Side-chain swaps in a minibinder for the phosphatase NudJ

The target is the phosphatase NudJ from Gammaproteobacteria.

Target sequence: MPDTTQTTANNRPHATVATIVEREGRYLMVKELRDNRIVYNQPAGHIEGGESLTDAAVRETLEETGWQVRPIAFGGLSLYHAPNGITYLRSTLIAEAIAAKEDAQLDQGIIEAVWLSYEELLELQEQLRSPIVLKVIDDYRLGVRYPLELLYQHR

Starting binder: NRLRRKIRRLRRQIRQLRIYLALLLRLGPGIPAAVFAAIQAFLEQVIDDYYDDDDDDDYYDNAGLPPLTVPQVIEIIRIYISFHIKDIRRLQ

A model of the two together, with the target as the first chain:
């Protein structure tokens, strides 16, 4: 189908990253207001032009939570065709927390960053942004992780 | 100019949000259903006016959620007032 390369943006997947940051059994999450609901997600967002996946993960985590992190592993790809007609290609990075930035201003729509236990995530399950949020943490808890070297960027 | 109109819109929304907050706190779960529905419709307008571009970074799966309760709407209104105040400070 030759004309699919000329399609509107709604036919192209949105490339996003999300970051699992775990510390002593707690996960760094973003509490935010969406569609008049309080929801929880990993720090996440679109990859910007010219940005590596690991750079996007560090940037989004800092912007949304104020935490500086170091990516240490790749957590997998999620492909999700959402009911709104948008397809999301969500790359999950696994990172370790380095430091919280003092006086960080968080992105618009962010209420706060929180460290939640797995049990708290289960209690909040109906408030998670999507089923993918818990699914990637479940995979992480089962030991699913890949070397960062899998992520090749041609410069 | 466009920036001054945006600030005036945010200030008007804060005033209306404060009126609705006071009403919800005074009447609680006894608030008439029609009034509660009107408040929620206003909050939907706040989303539409506040976010010019709905291109979201990640999908929100909100299917099957129960209706919002009065305490939940009170919390949401407080959050929006806080967001609007922060936005006005950034724009000034």
């Amino acid at each position: 189908m030759p004309d699919t390369t000329q399609t509107t943006a709604n036919n192209r997947p949105h490339a996003t990253v999300a970051t699992i940051v775990e510390r002593e059994g707690r996960y760094l999450m973003v509490k935010e207001l969406r569609d008049n609901r309080i929801v929880y997600n990993q720090p996440a967002g679109h990859i910007e032009g010219g940005e590596s996946l690991t750079d996007a993960a560090v940037r989004e985590t800092l912007e949304e939570t104020g935490w500086q992190v170091r990516p240490i592993a790749f957590g997998g790809l999620s492909l999700y065709h959402a009911p709104n007609g948008i397809t999301y290609l969500r790359s999950t990075l696994i990172a370790e927390a380095i430091a919280a930035k003092e006086d960080a201003q968080l992105d618009q729509g962010i209420i706060e960053a929180v460290w939640l236990s797995y049990e708290e995530l289960l209690e909040l399950q109906e408030q998670l942004r999507s089923p993918i949020v818990l699914k990637v943490i479940d995979d992480y808890r089962l030991g699913v992780r890949y070397p960062l070297e899998l992520l090749y960027q041609h410069r | 100019n466009r920036l001054r109109r945006k600030i005036r819109r945010l200030r008007r929304q804060i005033r209306q949000l404060r009126i609705y907050l006071a009403l919800l706190l005074r009447l609680g779960p006894g608030i008439p259903a029609a009034v509660f529905a009107a408040i929620q419709a206003f909050l939907e307008q706040v989303i539409d006016d506040y976010y010019d571009d709905d291109d979201d970074d990640d999908y929100y799966d909100n299917a099957g959620l129960p209706p919002l309760t009065v305490p939940q709407v009170i919390e949401i209104i407080r959050i929006y007032i806080s967001f609007h105040i922060k936005d006005i400070r950034r724009l000034q």

Every structure and binding outcome described here is a computed prediction, with no laboratory measurement behind it.

The first design changes Pro67 to Trp in the binder's long loop, where the proline only grazes the target's Arg37. The swap is strongly disfavored by the calculation, and the starting sequence remains the working design. The variant cannot be placed reliably on the target. Proline restricts the backbone, so it may matter here by shaping the loop, whose neighboring residues also meet Arg37.

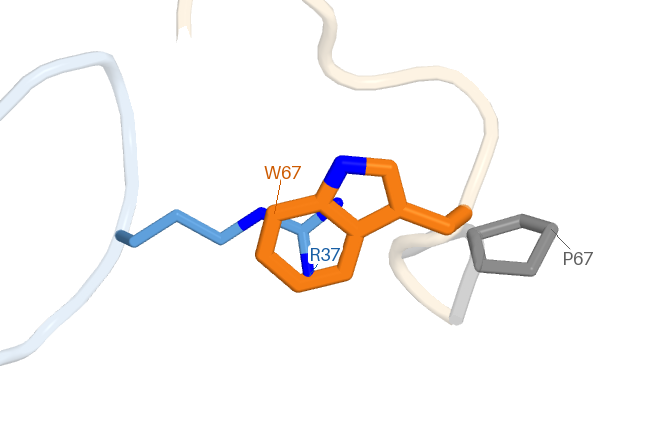
Pro67 to Trp near target Arg37, overlaid on the earlier design's pose, with the old side chain gray, the new one orange and the target blue. In every panel, a dashed line is a polar contact in that particular model; a bond that most other predictions lack is treated as absent in the text.

The next design pairs two loop swaps, Tyr59 to Glu and Tyr60 to Phe. Tyr59 lies against the target's Ala82, Pro83, Asn84 and Tyr88, and Tyr60 against its Arg34, Asp35, Arg37, Val39 and Arg129. The predicted effect is neutral, and neither swap is kept. Glu59 meets the target's Tyr80 and Tyr88 and forms a salt bridge with its Arg129, while Phe60 touches target Arg37, Val39, Leu128 and Arg129. The new contacts may roughly repay the lost ones.

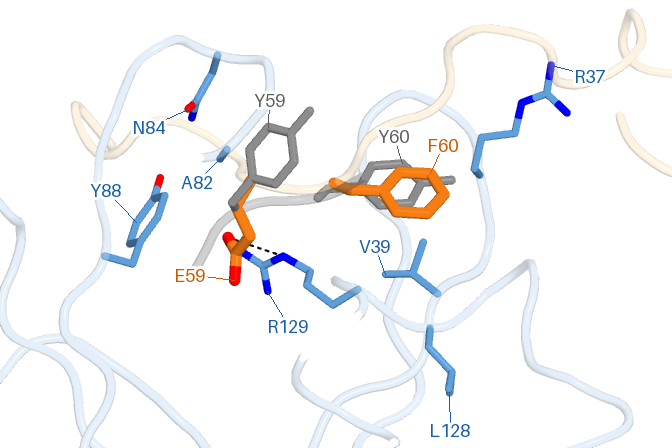
Tyr59 to Glu and Tyr60 to Phe, with target residues including Arg37, Tyr88 and Arg129.

On the binder's third helix, Phe83 to Leu replaces a ring that rests on the target's Leu33, Gly109 and Ile110. The swap is predicted to be harmless but brings no gain, so Phe83 stays. Leucine only brushes target Ile110 and Ile111, which suggests that the ring's fuller contact is not essential.

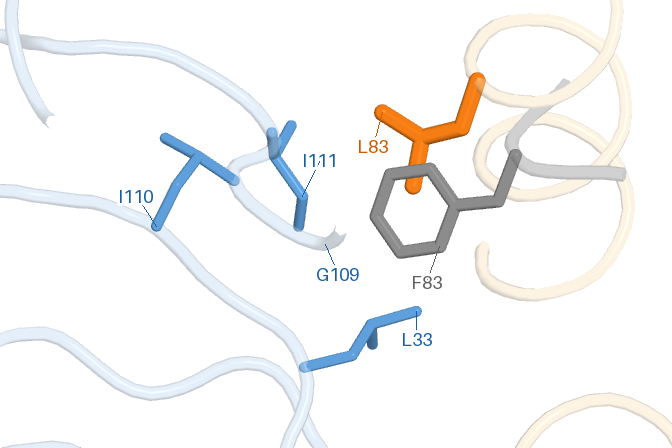
Phe83 to Leu beside target Leu33, Gly109, Ile110 and Ile111.

Another design combines Glu44 to Gln, in the second helix, with Leu65 to Val in the loop. Glu44 hydrogen-bonds to the target's Asn36, and Leu65 leans on its Arg37. The pair is predicted to be harmful and is dropped. No dependable bound arrangement emerges, so there are no new contacts to read. Either the lost charge or the shorter, beta-branched valine could be responsible.

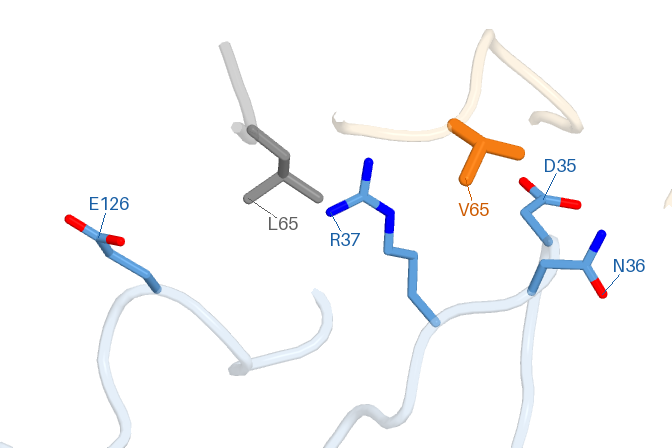
Leu65 to Val overlaid on the earlier design's pose, with target Asp35, Asn36, Arg37 and Glu126.

Phe83 to Met returns to the binder ring that covers target Leu33, Gly109 and Ile110. This design is predicted to bind about as tightly as the working design, which stays unchanged. Methionine makes only light contact with Leu33 and Gly109. Together with the leucine result, this suggests some freedom among hydrophobic side chains here.

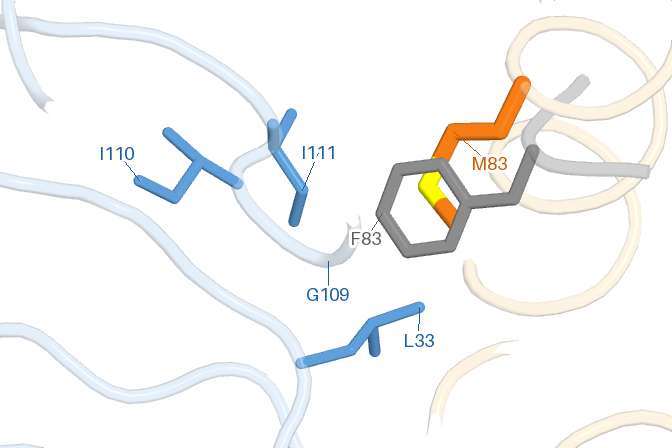
Phe83 to Met with target Leu33, Gly109, Ile110 and Ile111.

Next come Leu43 to Ser in the second helix and Asp57 to Asn in the loop. Leu43 just reaches the target's Asn36. Asp57 sits against target Gly45 and His46, hydrogen-bonding to the histidine, with the target's acidic Glu60 and Glu64 nearby. The calculation shows no real preference, and the pair is not adopted. Asn57 keeps the Gly45 and His46 contacts without the charge repulsion. Ser43 gains a hydrogen bond to Asn36 as the binder's Glu44 loses its own, so gains and losses may cancel.

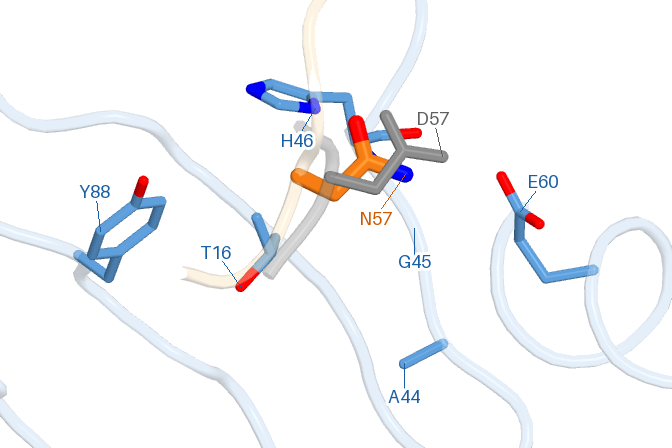
Asp57 to Asn, with target residues including Gly45, His46 and Glu60.

Asp56 to Asn and Asp58 to Met both fall in the acidic stretch of the binder's loop. Asp56 forms a salt bridge with the target's Arg34, while Asp58 hydrogen-bonds to its Asn41 and has a backbone hydrogen bond with its Arg129. The predicted effect is negative, so both aspartates stay. The model finds no convincing placement for this variant. Removing negative charge near the target's arginines is a plausible cause, though the two swaps cannot be separated.

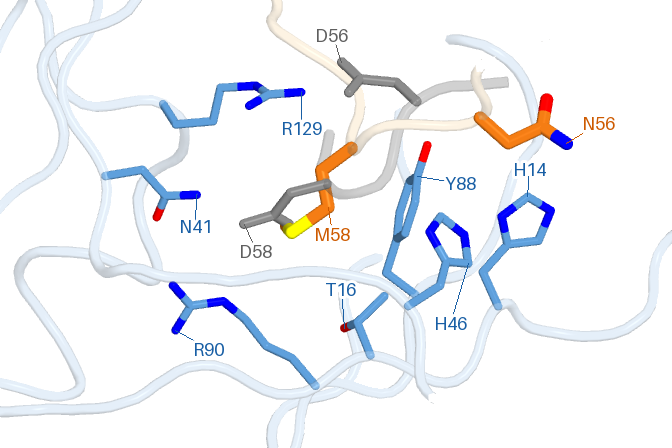
Asp56 to Asn and Asp58 to Met, with target residues including Asn41, Arg90 and Arg129.

In the second helix, Ile47 to Lys changes a hydrophobic side chain that lies against the target's Asp35 and Asn36. This design is predicted to bind much more tightly and becomes the working design. Lysine still touches both residues and adds a salt bridge to Asp35. Its long carbon chain probably stands in for isoleucine while its charged tip gives the aspartate a partner. Elsewhere, the binder's Tyr51 now meets target Arg34, and its Asn62 hydrogen-bonds to Asp35.

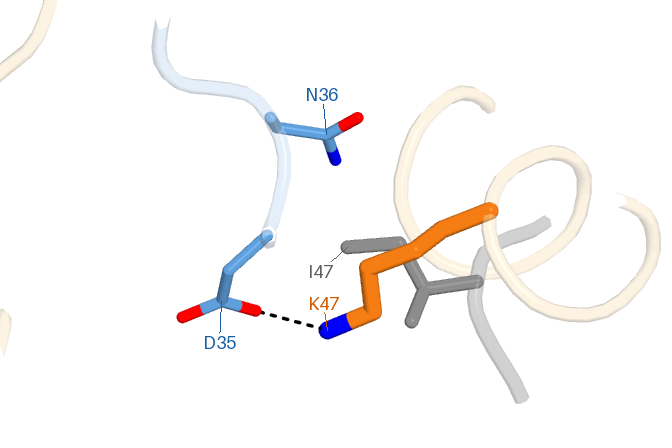
Ile47 to Lys beside target Asp35 and Asn36.

With Lys47 in place, the next design changes Ile76 to Tyr on the third helix, where isoleucine contacts the target's Leu33. The predicted effect is strongly negative, and the swap is discarded. Tyrosine reaches target Asn36, Arg37 and Ile38 as well as Leu33, but the backbone hydrogen bond between binder Leu43 and Asn36 disappears. The bulky ring may crowd this turn of the target, so touching more of it need not help.

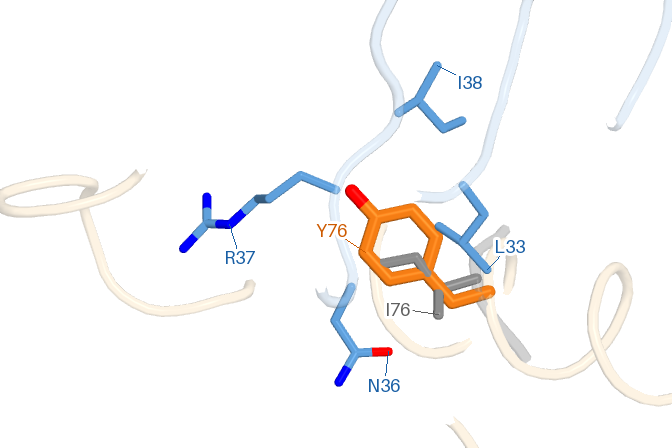
Ile76 to Tyr among target Leu33, Asn36, Arg37 and Ile38.

Asp55 to Ser alters a binder loop residue that has no consistent contact with the target. It is predicted to be harmless, with no advantage, and is not carried forward. Serine finds no lasting partner either, which probably explains why this charge is dispensable.

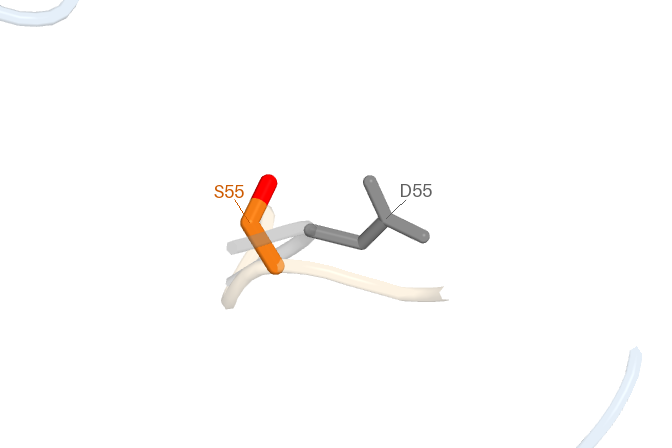
Asp55 to Ser, with no target residue close enough to be drawn.

Lys47 to Leu replaces the binder side chain that touches target Asp35 and Asn36 and pairs with the charge of Asp35. The design is predicted to bind more weakly, so lysine stays. Leucine still rests on both residues but cannot form the salt bridge. Like the original isoleucine, it suggests that hydrophobic contact alone leaves this site underused.

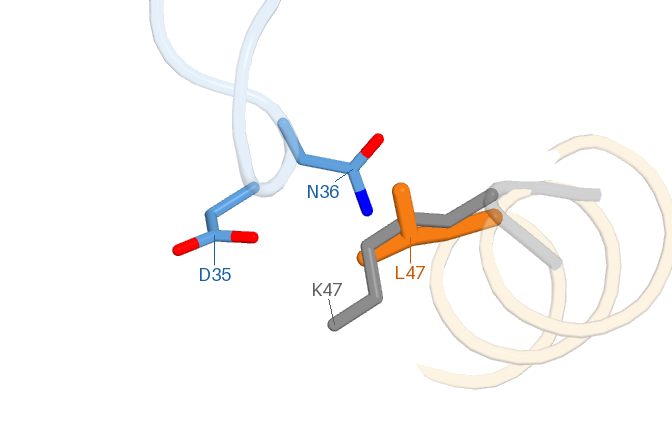
Lys47 to Leu beside target Asp35 and Asn36.

The following design makes two loop swaps, Tyr59 to Arg and Asn62 to Ser. In the working design, Tyr59 lies against the target's Tyr80, Ala82, Pro83 and Tyr88, and Asn62 hydrogen-bonds to its Asp35. The pair is favored by the calculation, and both swaps join Lys47 in the working design. Arg59 trades the tyrosine's contacts for a backbone hydrogen bond with target Arg129. Ser62 nestles against target Asp35 and Arg37, with both backbone and side-chain hydrogen bonds to Asp35. The binder's Tyr50 and Tyr51 also gain contacts around target Gln108, while its Asp58 lets go of target Asn41 and Arg90. The loop may be settling into a better overall fit, but neither swap can be credited alone.

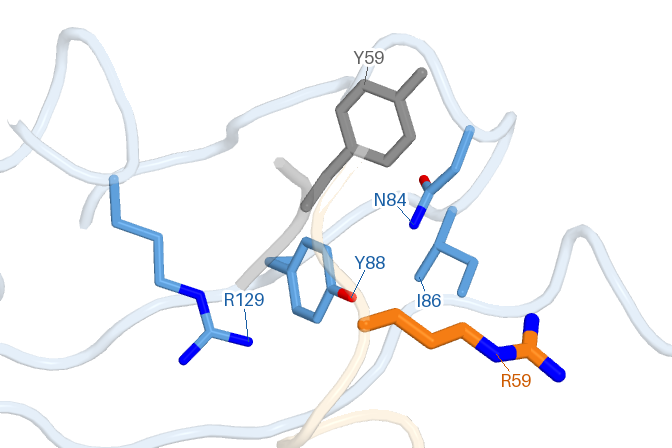
Tyr59 to Arg, with the old binder overlaid on the new pose near target Asn84, Ile86, Tyr88 and Arg129.

Asp61 to Ser in the loop comes together with Ile76 to Val on the third helix. Asp61 sits near the like charge of target Asp35, and Ile76 touches target Leu33. Predicted binding is essentially unchanged, and the working design stands. Ser61 only skims Asp35, while Val76 keeps the Leu33 contact and also meets target Asn36. In this pairing, position 76 seems to accept a smaller branched side chain far more readily than it does tyrosine.

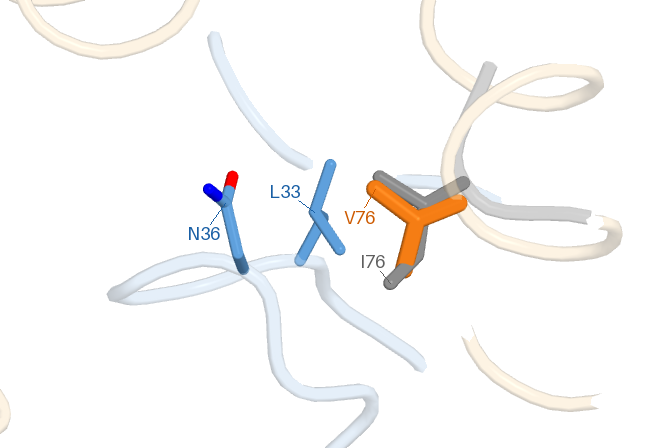
Ile76 to Val with target Leu33 and Asn36.

Another design joins Leu65 to Asp in the loop with Asp87 to Glu on the third helix. Leu65 lies along the target's Arg37, and Asp87 has no stable contact with the target. The combination is predicted to be very harmful and is rejected. Asp65 does form a salt bridge with Arg37, but binder Tyr60 loses contact with target Arg34 and Arg129, and binder Tyr51 with target Gln108. Another charge in an already acidic loop may disturb its shape at a cost the salt bridge cannot repay, although a contribution from Glu87 cannot be excluded.

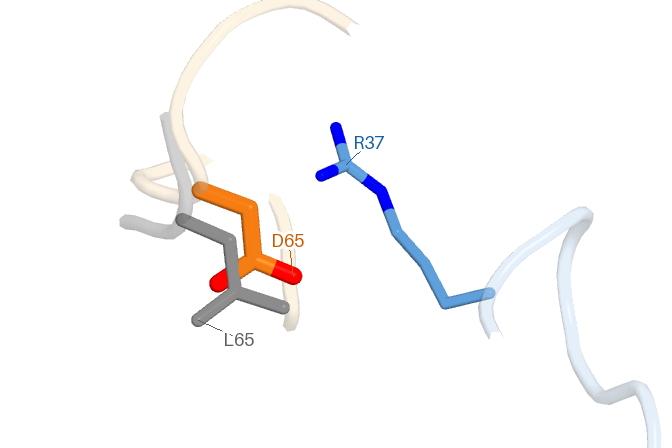
Leu65 to Asp beside target Arg37.

Lys47 to Glu reverses the charge of the binder residue that rests on target Asp35 and Asn36 and forms a salt bridge with the former. This design is predicted to bind much more weakly, and Lys47 is retained. Glutamate touches both residues and hydrogen-bonds to their backbone, but it puts a negative charge beside Asp35. Charge pairing is the simplest explanation for lysine faring better than isoleucine, leucine and glutamate alike.

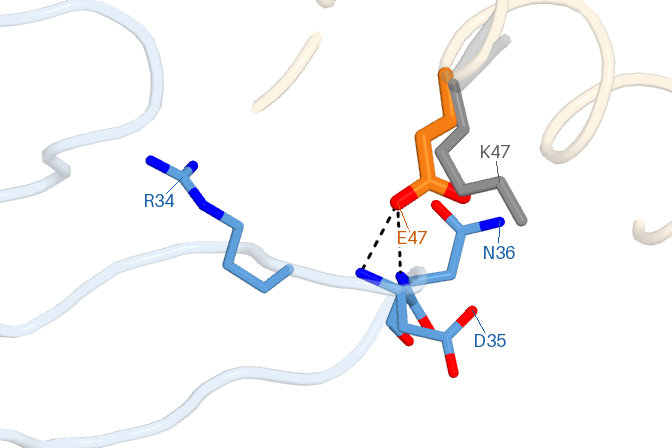
Lys47 to Glu with target Arg34, Asp35 and Asn36.

Glu44 to Leu and Tyr50 to His both sit on the second helix. Glu44 hydrogen-bonds to target Asn36, close to the like charge of Asp35. Tyr50 lies on target Gln108, shares a backbone hydrogen bond with it, and also bonds to the backbone of target Gly109. The pair is strongly disfavored by the calculation and is not kept. Leu44 hardly reaches Asn36, His50 keeps only the backbone bond to Gln108, and the binder's Leu43 and Lys47 lose contacts with Asn36. The helix probably loses polar anchoring, though each swap's share is unknown.

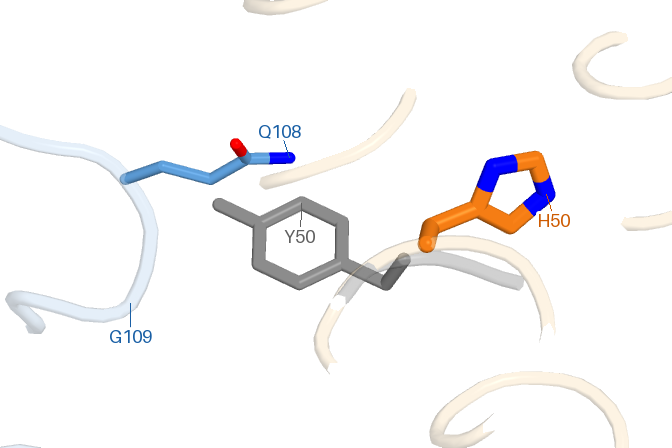
Tyr50 to His near target Gln108 and Gly109.

The best design overall carries Ile47 to Lys, Tyr59 to Arg and Asn62 to Ser. It is predicted to bind much more tightly than the starting binder, and its interface is modelled with confidence.

Final binder: NRLRRKIRRLRRQIRQLRIYLALLLRLGPGIPAAVFAAIQAFLEQVKDDYYDDDDDDDRYDSAGLPPLTVPQVIEIIRIYISFHIKDIRRLQ

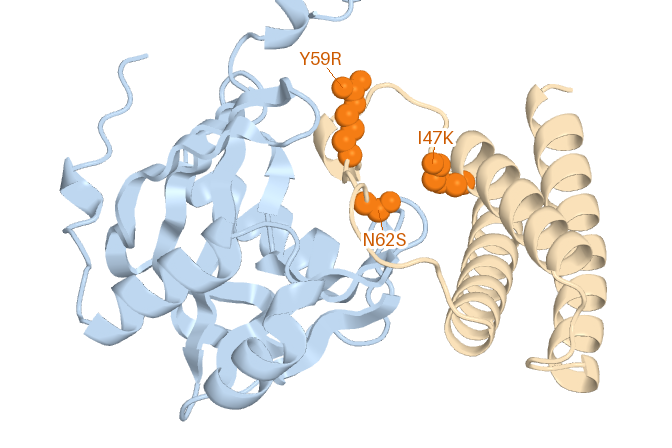
The whole final complex, with the target pale blue, the binder pale orange and the side chains that differ from the start as orange spheres.

The predictions favor a binder that wraps around the NudJ segment from Leu33 to Ile38. The clearest preference is at binder position 47, for a long, positive side chain that pairs with target Asp35. On the same helix, Glu44 and Tyr50 are favored as a pair, offering hydrogen bonds to target Asn36, Gln108 and Gly109. In the loop, the calculation prefers Arg59 together with a small, polar Ser62 facing Asp35, while an aromatic ring at 60 and leucine at 65 lie against target Arg37. The third helix covers target Leu33 with hydrophobic side chains, where a compact branched residue suits position 76 and Phe, Leu or Met serves at 83.

The predictions argue against a negative or purely hydrophobic residue at binder position 47, a bulky ring at 76, and tryptophan in place of Pro67. Paired swaps also warn against neutralizing both Asp56 and Asp58, and against replacing Glu44 or Leu65. A new salt bridge or a larger contact patch appears worthwhile only when the surrounding interface holds together.